Shaping an antibody Fv against a Rhodococcus carrier domain

The starting design is an antibody Fv that sits on its target, a carrier domain-containing protein from Rhodococcus, mainly through CDR-H1, CDR-H2 and CDR-L3. Every structure and binding outcome here comes from computation, not experiment.

Target sequence: MQRSQFDSVLAALAPESVVAPDRPFSQSSIDSLGVVNILVAIEDAFGVEFDEQSLTAGMALSPDVLFDTVSNLAAA

Starting design: VH: EVKLEESGGGLVQPGGSMKLSCATSGFTFSYYLIDWVRQSPEKGLEWVAEILIFRFPSATYYAESVKGRFTISRDDSKRRVYLQMNTLRAEDTGIYYCTGADEDLGTFAYWGQGTLVTVSA VL: DVVMTQTPLSLPVSLGNQASISCRSSQSLLNSQGDNSLHWYLQKPGQSPKLLIYKASNRASGVPDRFSGSGSGTDFTLKISRVEAEDLGVYFCSQRVQILVTFGSGTKLEIK

Co-folded model of the target and the binder:
């Protein structure tokens, strides 16, 4: 999966998150509803489904971590 | 109609444990947020924890003051959200509210009646 | 964390007079959707908090038009144009620009 495709989907919903890709969402100007919208959009765009084993980062979830998660799900 | 009802509060000694329950009903969205907010005379309203009710599993978030000691969880078959509180301290004393966000309003639109937790020797 | 500073802590007001409550945040509350994620709650004696104003200036359902919210970025104000006895209670502001929610310390409205 190409990072640029991921970044385009993310930037549509949370442009500041693309600028700081290693910053957790919990430390960014995005609330929990915003995080849900990102997760749904990523599932739809890349045909993946998050589950308990793949979405484990909690407070540490960042664009970089999410990209790695999506890449691993798409490879399976 | 969204309804939230807390239960499980009471008196507990420092270092003890307690589990709060929030009965939830009336949510019509494919996802919703349930938060615990506590209130004390000393600190006023203080956000404690949040669980996103979405597909399994859901994301959880905690205030720094309770991280590692409290765990928010859910049981969808019973339509309940729980707050497991361990290693309780006197500063955890307060009224604990279960709250729900309204997506359109963007904030806590739904509040339960609260349940009192007293941590005292 | 976003620090919410609320003033005054206690506000004695005569019935019929205007009341004004200030809420200031340590950083901008403007979210990615262009909304100020600043909300006001009223807690009447013996009750749970209830949403009064959302997104800085919008009245929640059933809130009288004598309540108005204003402000943007870091400075916000709640005004009650003509205070009535039923307005007694504690007013809280809160931010929800981040996952980690914070509240102001509250303003107790006291009727003289």
């Amino acid at each position: 999966m190409q990072r640029s495709q991921f970044d385009s989907v993310l930037a549509a919903l949370a442009p500041e998150s693309v600028v700081a890709p290693d910053r957790p969402f919990s430390q960014s100007s995005i609330d929990s509803l915003g995080v849900v919208n990102i997760l749904v959009a990523i599932e739809d765009a890349f045909g993946v489904e998050f589950d308990e084993q793949s979405l484990t980062a909690g407070m540490a979830l960042s664009p970089d971590v999410l990209f790695d998660t999506v890449s691993n799900l798409a490879a399976a | 109609e969204v309804k939230l009802e807390e239960s499980g509060g009471g008196l507990v000694q420092p270092g003890g444990s307690m589990k709060l329950s929030c009965a939830t009903s009336g949510f019509t969205f494919s996802y919703y947020l349930i938060d615990w907010v506590r209130q004390s005379p000393e600190k006023g309203l203080e956000w404690v924890a949040e669980i996103l009710i979405f597909r399994f599993p859901s994301a959880t978030y905690y205030a720094e003051s309770v991280k590692g000691r409290f765990t928010i969880s859910r049981d969808d078959s019973k339509r309940r959200v729980y707050l497991q509180m361990n290693t309780l301290r006197a500063e955890d004393t307060g009224i604990y509210y279960c709250t729900g966000a309204d997506e359109d309003l963007g904030t806590f639109a739904y509040w339960g009646q609260g349940t009192l937790v007293t941590v005292s020797a | 964390d976003v620090v919410m500073t609320q003033t005054p802590l206690s506000l004695p007001v005569s019935l019929g007079n205007q009341a004004s409550i200030s809420c200031r945040s340590s950083q901008s509350l403007l979210n990615s959707q262009g909304d100020n994620s600043l909300h006001w709650y009223l807690q009447k004696p013996g009750q749970s908090p209830k949403l009064l104003i959302y997104k800085a200036s919008n009245r929640a359902s059933g809130v009288p038009d004598r309540f108005s919210g204003s402000g943007s970025g870091t400075d916000f104000t709640l005004k009650i144009s003509r205070v009535e006895a039923e307005d007694l209670g504690v007013y809280f502001c809160s931010q929800r620009v981040q996952i980690l929610v914070t509240f102001g310390s509250g303003t107790k409205l006291e009727i003289k």

Numbering runs sequentially along each chain. Heavy Tyr31, Leu33, Leu52 and Phe54 cover a helical, largely hydrophobic face formed by target Ser32, Leu33, Val36 and Val40. At its ends, heavy Glu50 hydrogen-bonds to target Ser32 and heavy Arg55 forms a salt bridge with target Glu43. Light Val97 and Ile99 hold a neighboring loop through backbone hydrogen bonds with target Ile30. Each round modifies the best design so far, called the incumbent.

Heavy Pro57, in CDR-H2, rests against target Asp51 and Glu52. Does heavy Pro57Thr improve predicted affinity? No, predicted affinity is about steady, and proline stays. Threonine touches target Glu52 and Leu55, apparently trading one loop contact for another of similar worth.

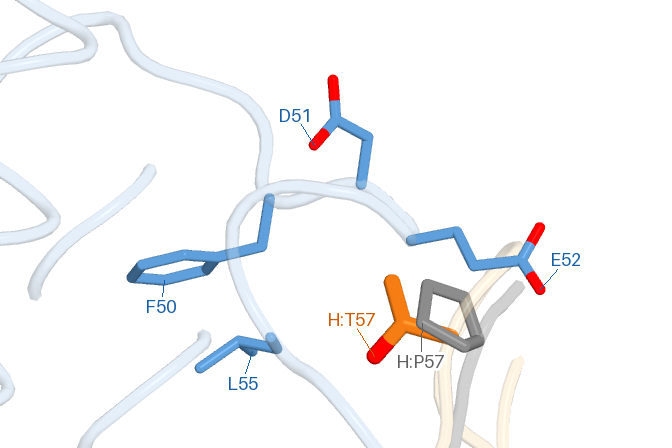
Heavy Pro57Thr beside target Phe50, Asp51, Glu52 and Leu55, with the old side chain gray, the new one orange and target residues blue. In every panel, a dashed line is a polar contact in that particular model; some don't hold up in repeat predictions, and the text doesn't count them.

Heavy Glu50, also in CDR-H2, hydrogen-bonds to target Ser32. How does heavy Glu50Tyr stack up against the incumbent on modelled binding? It falls far behind and is dropped. The variant cannot be placed reliably on the target. A carboxylate is a good partner for a serine hydroxyl, and a bulky ring probably cannot reproduce that geometry.

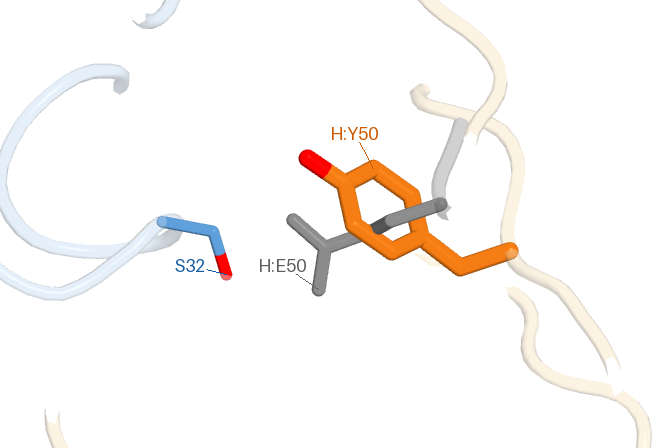
Heavy Glu50Tyr beside target Ser32.

Heavy Phe56 grazes target Phe50 and Glu52, while light Val97 pairs its backbone with that of target Ile30. Does combining heavy Phe56Arg with light Val97Thr gain or lose affinity? It loses a great deal of predicted affinity, and neither substitution is kept. No dependable binding mode emerges. The new charge may suit its surroundings poorly, or threonine may unsettle CDR-L3, but the two effects cannot be separated.

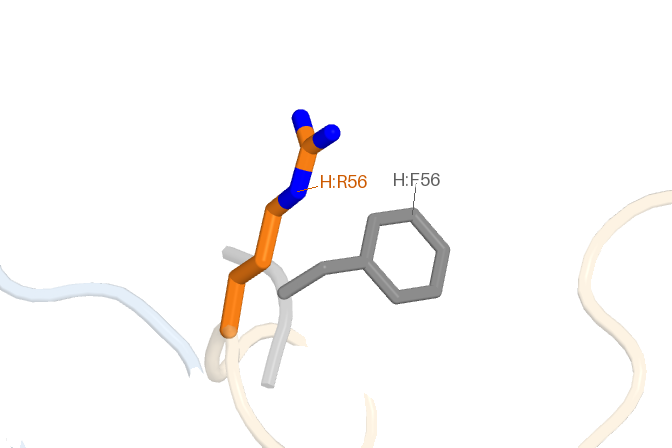
Heavy Phe56Arg overlaid on the earlier pose, with no target residue near enough to draw.

Heavy Tyr31 lies against target Leu33 and Val36, and heavy Arg55 pairs with target Glu43. What happens to binding when the heavy chain carries Tyr31Phe and Arg55Ala? Binding is predicted to deteriorate sharply, so the incumbent stands. The complex is too uncertain to read contacts from. Alanine cannot form a salt bridge, which makes it the likelier cause, though the missing tyrosine hydroxyl may also matter.

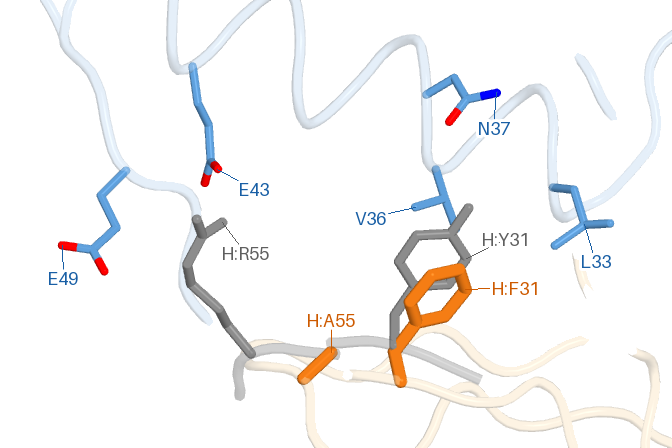
Heavy Tyr31Phe and Arg55Ala overlaid on the earlier pose, with target Leu33, Val36, Asn37, Glu43 and Glu49.

Light Leu100 only brushes target Ser26 and Met59, while heavy Arg55 has its salt bridge to target Glu43. Would heavy Arg55Leu with light Leu100Phe make binding worse or better? Far worse, by prediction, and both are discarded. There is no trustworthy arrangement to inspect. Losing the positive charge beside a target glutamate is again a plausible cause, although the larger ring in CDR-L3 could contribute.

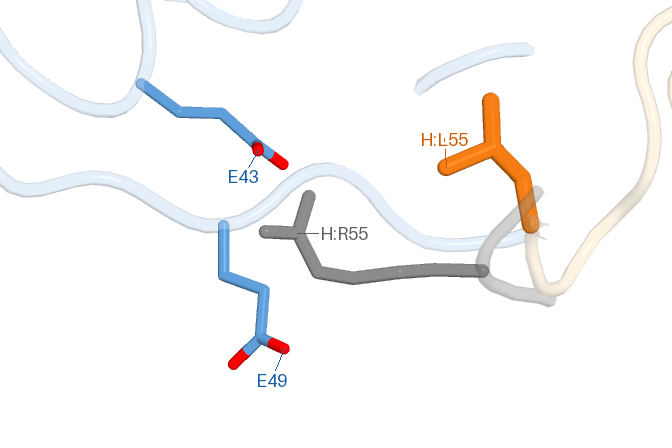
Heavy Arg55Leu overlaid on the earlier pose, with target Glu43 and Glu49.

Does light Leu100Pro alone, at that same glancing contact with target Ser26 and Met59, improve affinity? No, predicted affinity drops, and leucine stays. The variant finds no convincing placement. Since leucine offers so little contact, proline may act by constraining the backbone next to light Ile99, which hydrogen-bonds to the target.

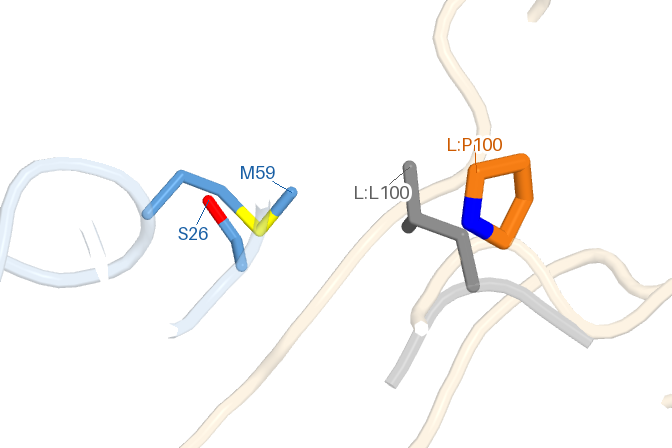
Light Leu100Pro overlaid on the earlier pose, with target Ser26 and Met59.

Neither heavy Phe29 in CDR-H1 nor heavy Ala101 in CDR-H3 touches the target consistently. How does a variant with heavy Phe29Ser and Ala101Ile compare with the incumbent? It comes out ahead on computed binding, and both substitutions are carried forward. Heavy Ile101 reaches target Leu33, while heavy Ser29 makes no lasting contact. Elsewhere, light Arg96 gains a hydrogen bond to target Ser32 and heavy Tyr61 leaves target Met59. Added hydrophobic packing by isoleucine is a reasonable explanation, but neither substitution is tested alone.

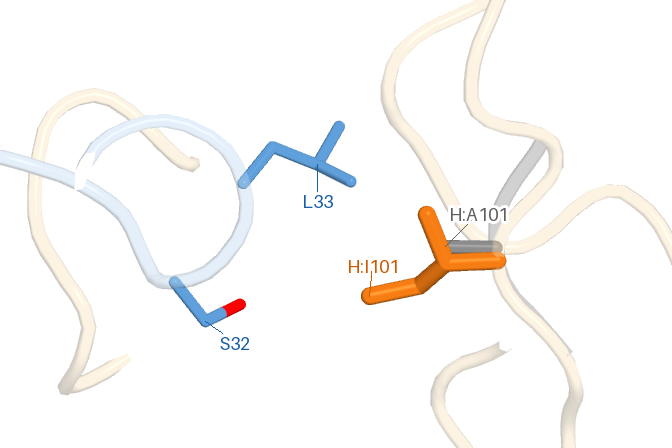
Heavy Ala101Ile beside target Ser32 and Leu33.

In this incumbent, heavy Phe56 lies against target Leu39, Glu43 and Phe50. Does heavy Phe56Trp gain or lose affinity? Neither; predicted affinity is essentially unchanged, and phenylalanine stays. Tryptophan contacts target Leu39, Val40, Glu43 and Leu55 and hydrogen-bonds to that glutamate. Heavy Tyr61 moves from target Ser26 to Met59, and light Ile99 loses its backbone bond to target Ile30. Gains around the larger ring may be offset at CDR-L3.

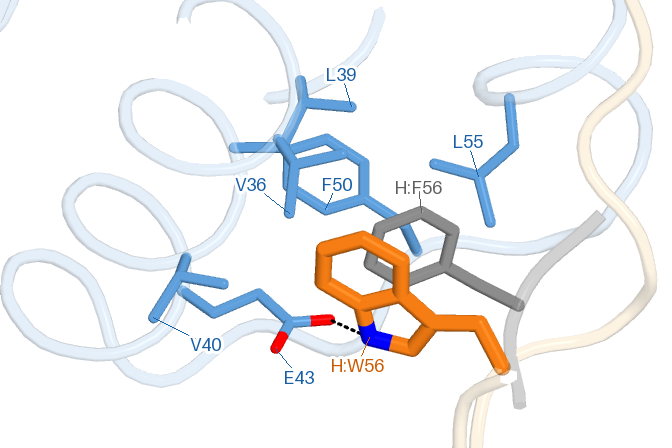
Heavy Phe56Trp among target Val36, Leu39, Val40, Glu43, Phe50 and Leu55.

Heavy Pro57 now touches target Asp51, Glu52 and Leu55, and light Arg96 has a salt bridge to target Asp31 as well as its bond to target Ser32. What happens with heavy Pro57Trp and light Arg96Tyr? Modelled binding deteriorates, and the pair is set aside. Tryptophan meets target Leu39 and Leu55, bonding to the latter's backbone. Tyrosine keeps the serine bond and touches target Asp31, but cannot pair charges with it. The binder shifts, and light Ile99 loses its backbone bond to target Ile30. Added bulk, lost charge or both could be responsible.

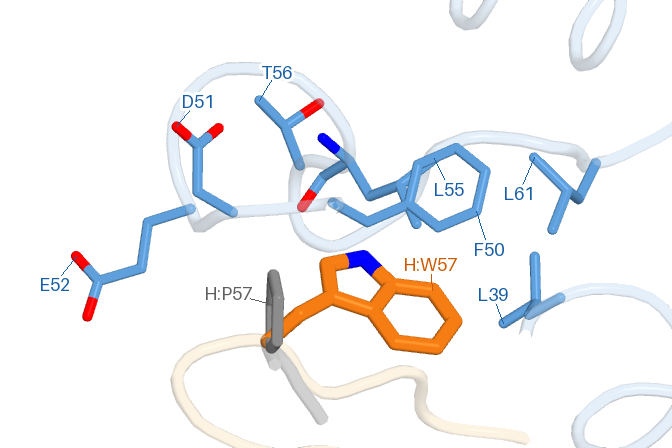
Heavy Pro57Trp with nearby target residues, including Leu39, Asp51, Glu52 and Leu55.

Heavy Phe54 leans on target Val40. Would heavy Phe54Ile make binding worse or better? Far better, by prediction, and this variant becomes the incumbent. Isoleucine itself makes no consistent contact here, but heavy Leu33 and Ile53 now reach target Val36, and heavy Phe56 reaches target Val40. Removing the ring may let the surrounding residues settle more closely onto the helix.

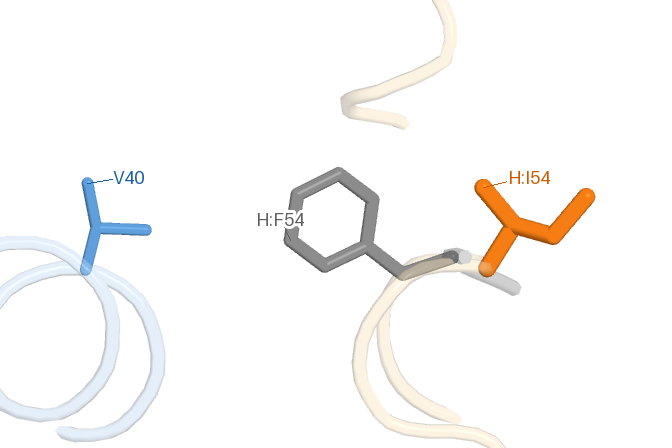
Heavy Phe54Ile beside target Val40.

Heavy Pro57 now has no lasting contact with the target. Does heavy Pro57Ala improve affinity? Yes, predicted affinity improves, and alanine joins the incumbent. It nestles against target Phe50, Asp51 and Leu55. Heavy Tyr31 gains a hydrogen bond to target Glu43 and heavy Leu52 adds contacts with target Ser32 and Val35, while heavy Ile53 and Phe56 give up their helix packing. A small side chain free of proline's ring may fit this loop best. Threonine brought no gain in the starting design, so size or the changed surroundings probably matter too.

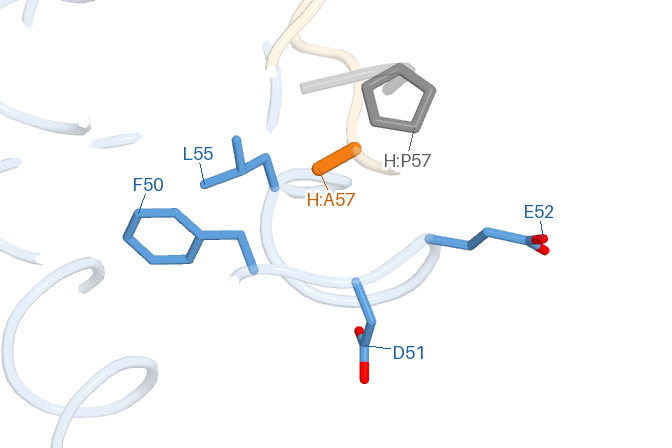
Heavy Pro57Ala beside target Phe50, Asp51, Glu52 and Leu55.

Heavy Phe56 now rests on target Glu49. Where does heavy Phe56Leu stand against the incumbent on computed binding? Roughly level, so it is not adopted. Leucine merely skims target Asp51 and Glu52. Together with the tryptophan result, this suggests that the position accepts hydrophobic side chains of several sizes.

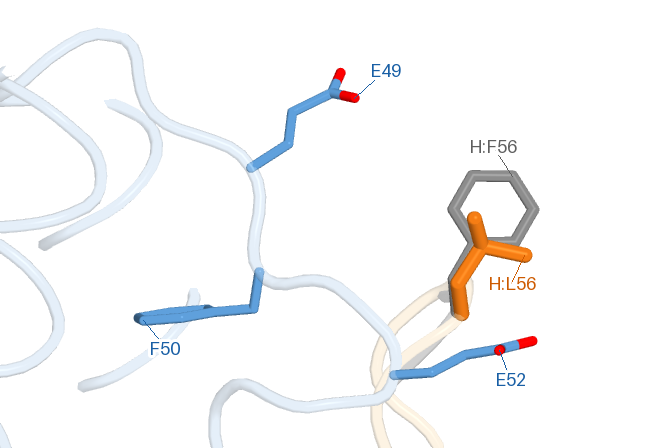
Heavy Phe56Leu near target Glu49, Phe50 and Glu52.

Heavy Tyr31 touches target Val40 and bonds to target Glu43, while heavy Ile54 has settled onto target Val36 and Leu39. Does combining heavy Tyr31Arg and Ile54Lys gain or lose affinity? It loses predicted affinity, and the incumbent stands. Arginine only grazes target Val36, and lysine finds no stable partner. Heavy Phe56 moves onto the helix as heavy Leu52 loses target Ser32 and Val35. Although the target is acidic overall, this patch is nonpolar and probably suits one or both charged residues poorly.

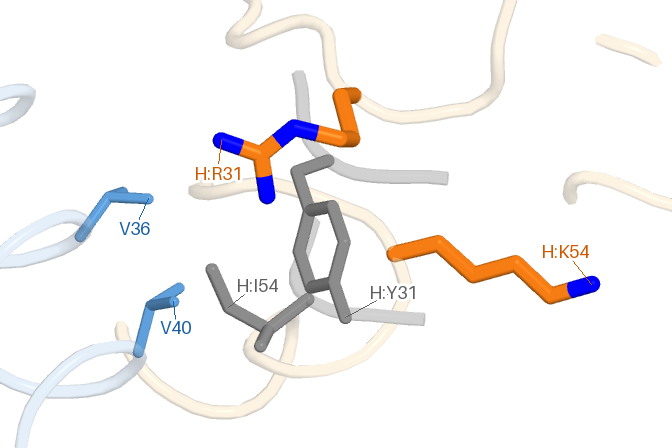
Heavy Tyr31Arg and Ile54Lys near target Val36 and Val40, with the earlier binder overlaid on the new pose.

Heavy Leu33 covers target Ser32, Leu33 and Val36, and heavy Arg55 now forms salt bridges with target Glu43 and Glu49. What happens when the heavy chain carries Leu33Pro and Arg55Leu? Binding is expected to deteriorate greatly, and neither is kept. No reliable complex is predicted. Leucine cannot make those salt bridges, and proline may disturb both packing and backbone shape, so either could explain the loss.

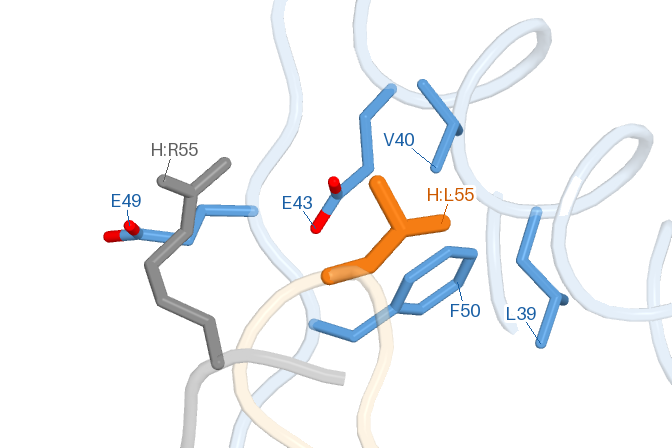
Heavy Arg55Leu overlaid on the earlier pose, with target Leu39, Val40, Glu43, Glu49 and Phe50.

Light Gln98 lies at the fringe of target Ser28, Ile30 and Asp31, and heavy Leu33 still covers target Ser32, Leu33 and Val36. Would heavy Leu33Phe with light Gln98Met make binding worse or better? Predicted binding is worse, and both are dropped. Phenylalanine keeps target Ser32 and Leu33 but misses target Val36, while methionine remains as peripheral as glutamine. The binder shifts, and heavy Tyr31 loses target Val40 and Glu43. The ring may be too bulky here, though a role for methionine is not excluded.

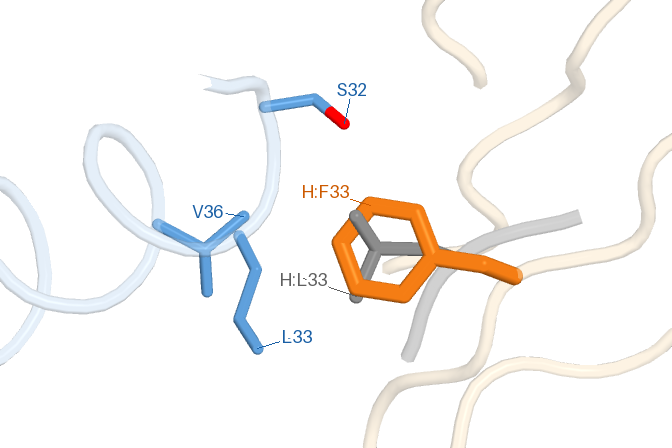
Heavy Leu33Phe beside target Ser32, Leu33 and Val36.

Light Leu100 still makes only faint contact with target Ser26 and Met59. Does light Leu100Glu improve affinity? No, predicted affinity is about steady, and the incumbent stays. Glutamate has no consistent target contact. Tolerance of such a different side chain supports the idea that proline's earlier cost arose in the backbone.

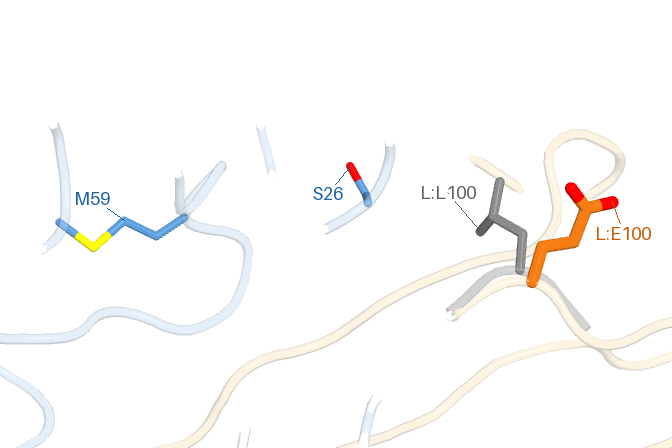
Light Leu100Glu near target Ser26 and Met59.

The best design overall carries heavy Phe29Ser, Phe54Ile, Pro57Ala and Ala101Ile, with the light chain unchanged. Its interface is modelled with confidence, and its predicted binding is far better than that of the starting design.

Final design: VH: EVKLEESGGGLVQPGGSMKLSCATSGFTSSYYLIDWVRQSPEKGLEWVAEILIIRFASATYYAESVKGRFTISRDDSKRRVYLQMNTLRAEDTGIYYCTGIDEDLGTFAYWGQGTLVTVSA VL: DVVMTQTPLSLPVSLGNQASISCRSSQSLLNSQGDNSLHWYLQKPGQSPKLLIYKASNRASGVPDRFSGSGSGTDFTLKISRVEAEDLGVYFCSQRVQILVTFGSGTKLEIK

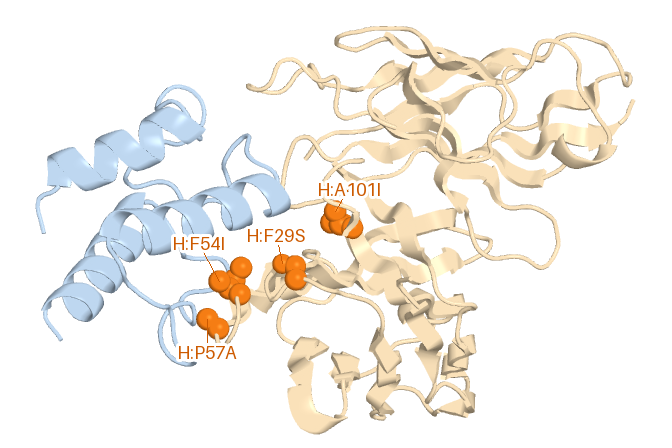
The whole final complex, with the target pale blue, the binder pale orange and side chains that differ from the start as orange spheres.

Against this target, the predictions favor medium-sized aliphatic side chains at heavy 33, 52, 54 and 101, covering the helix from target Ser32 to Leu39, and a small alanine at heavy 57 against target Phe50, Asp51 and Leu55. They favor polar partners around that core: heavy Glu50 and light Arg96 for target Ser32, heavy Tyr31 for target Glu43, and heavy Arg55 for target Glu43 and Glu49. Light Ile99 adds packing and a backbone bond to target Ile30. Heavy 56 tolerates leucine or tryptophan, and light 100 tolerates glutamate.

The predictions argue against tyrosine at heavy 50, phenylalanine at heavy 54 and proline at light 100. With less certainty, because the evidence comes from paired substitutions, they also discourage removing heavy Arg55 or light Arg96, adding positive charge at heavy 31, 54 or 56, placing proline at heavy 33, and fitting large rings at heavy 33 or 57.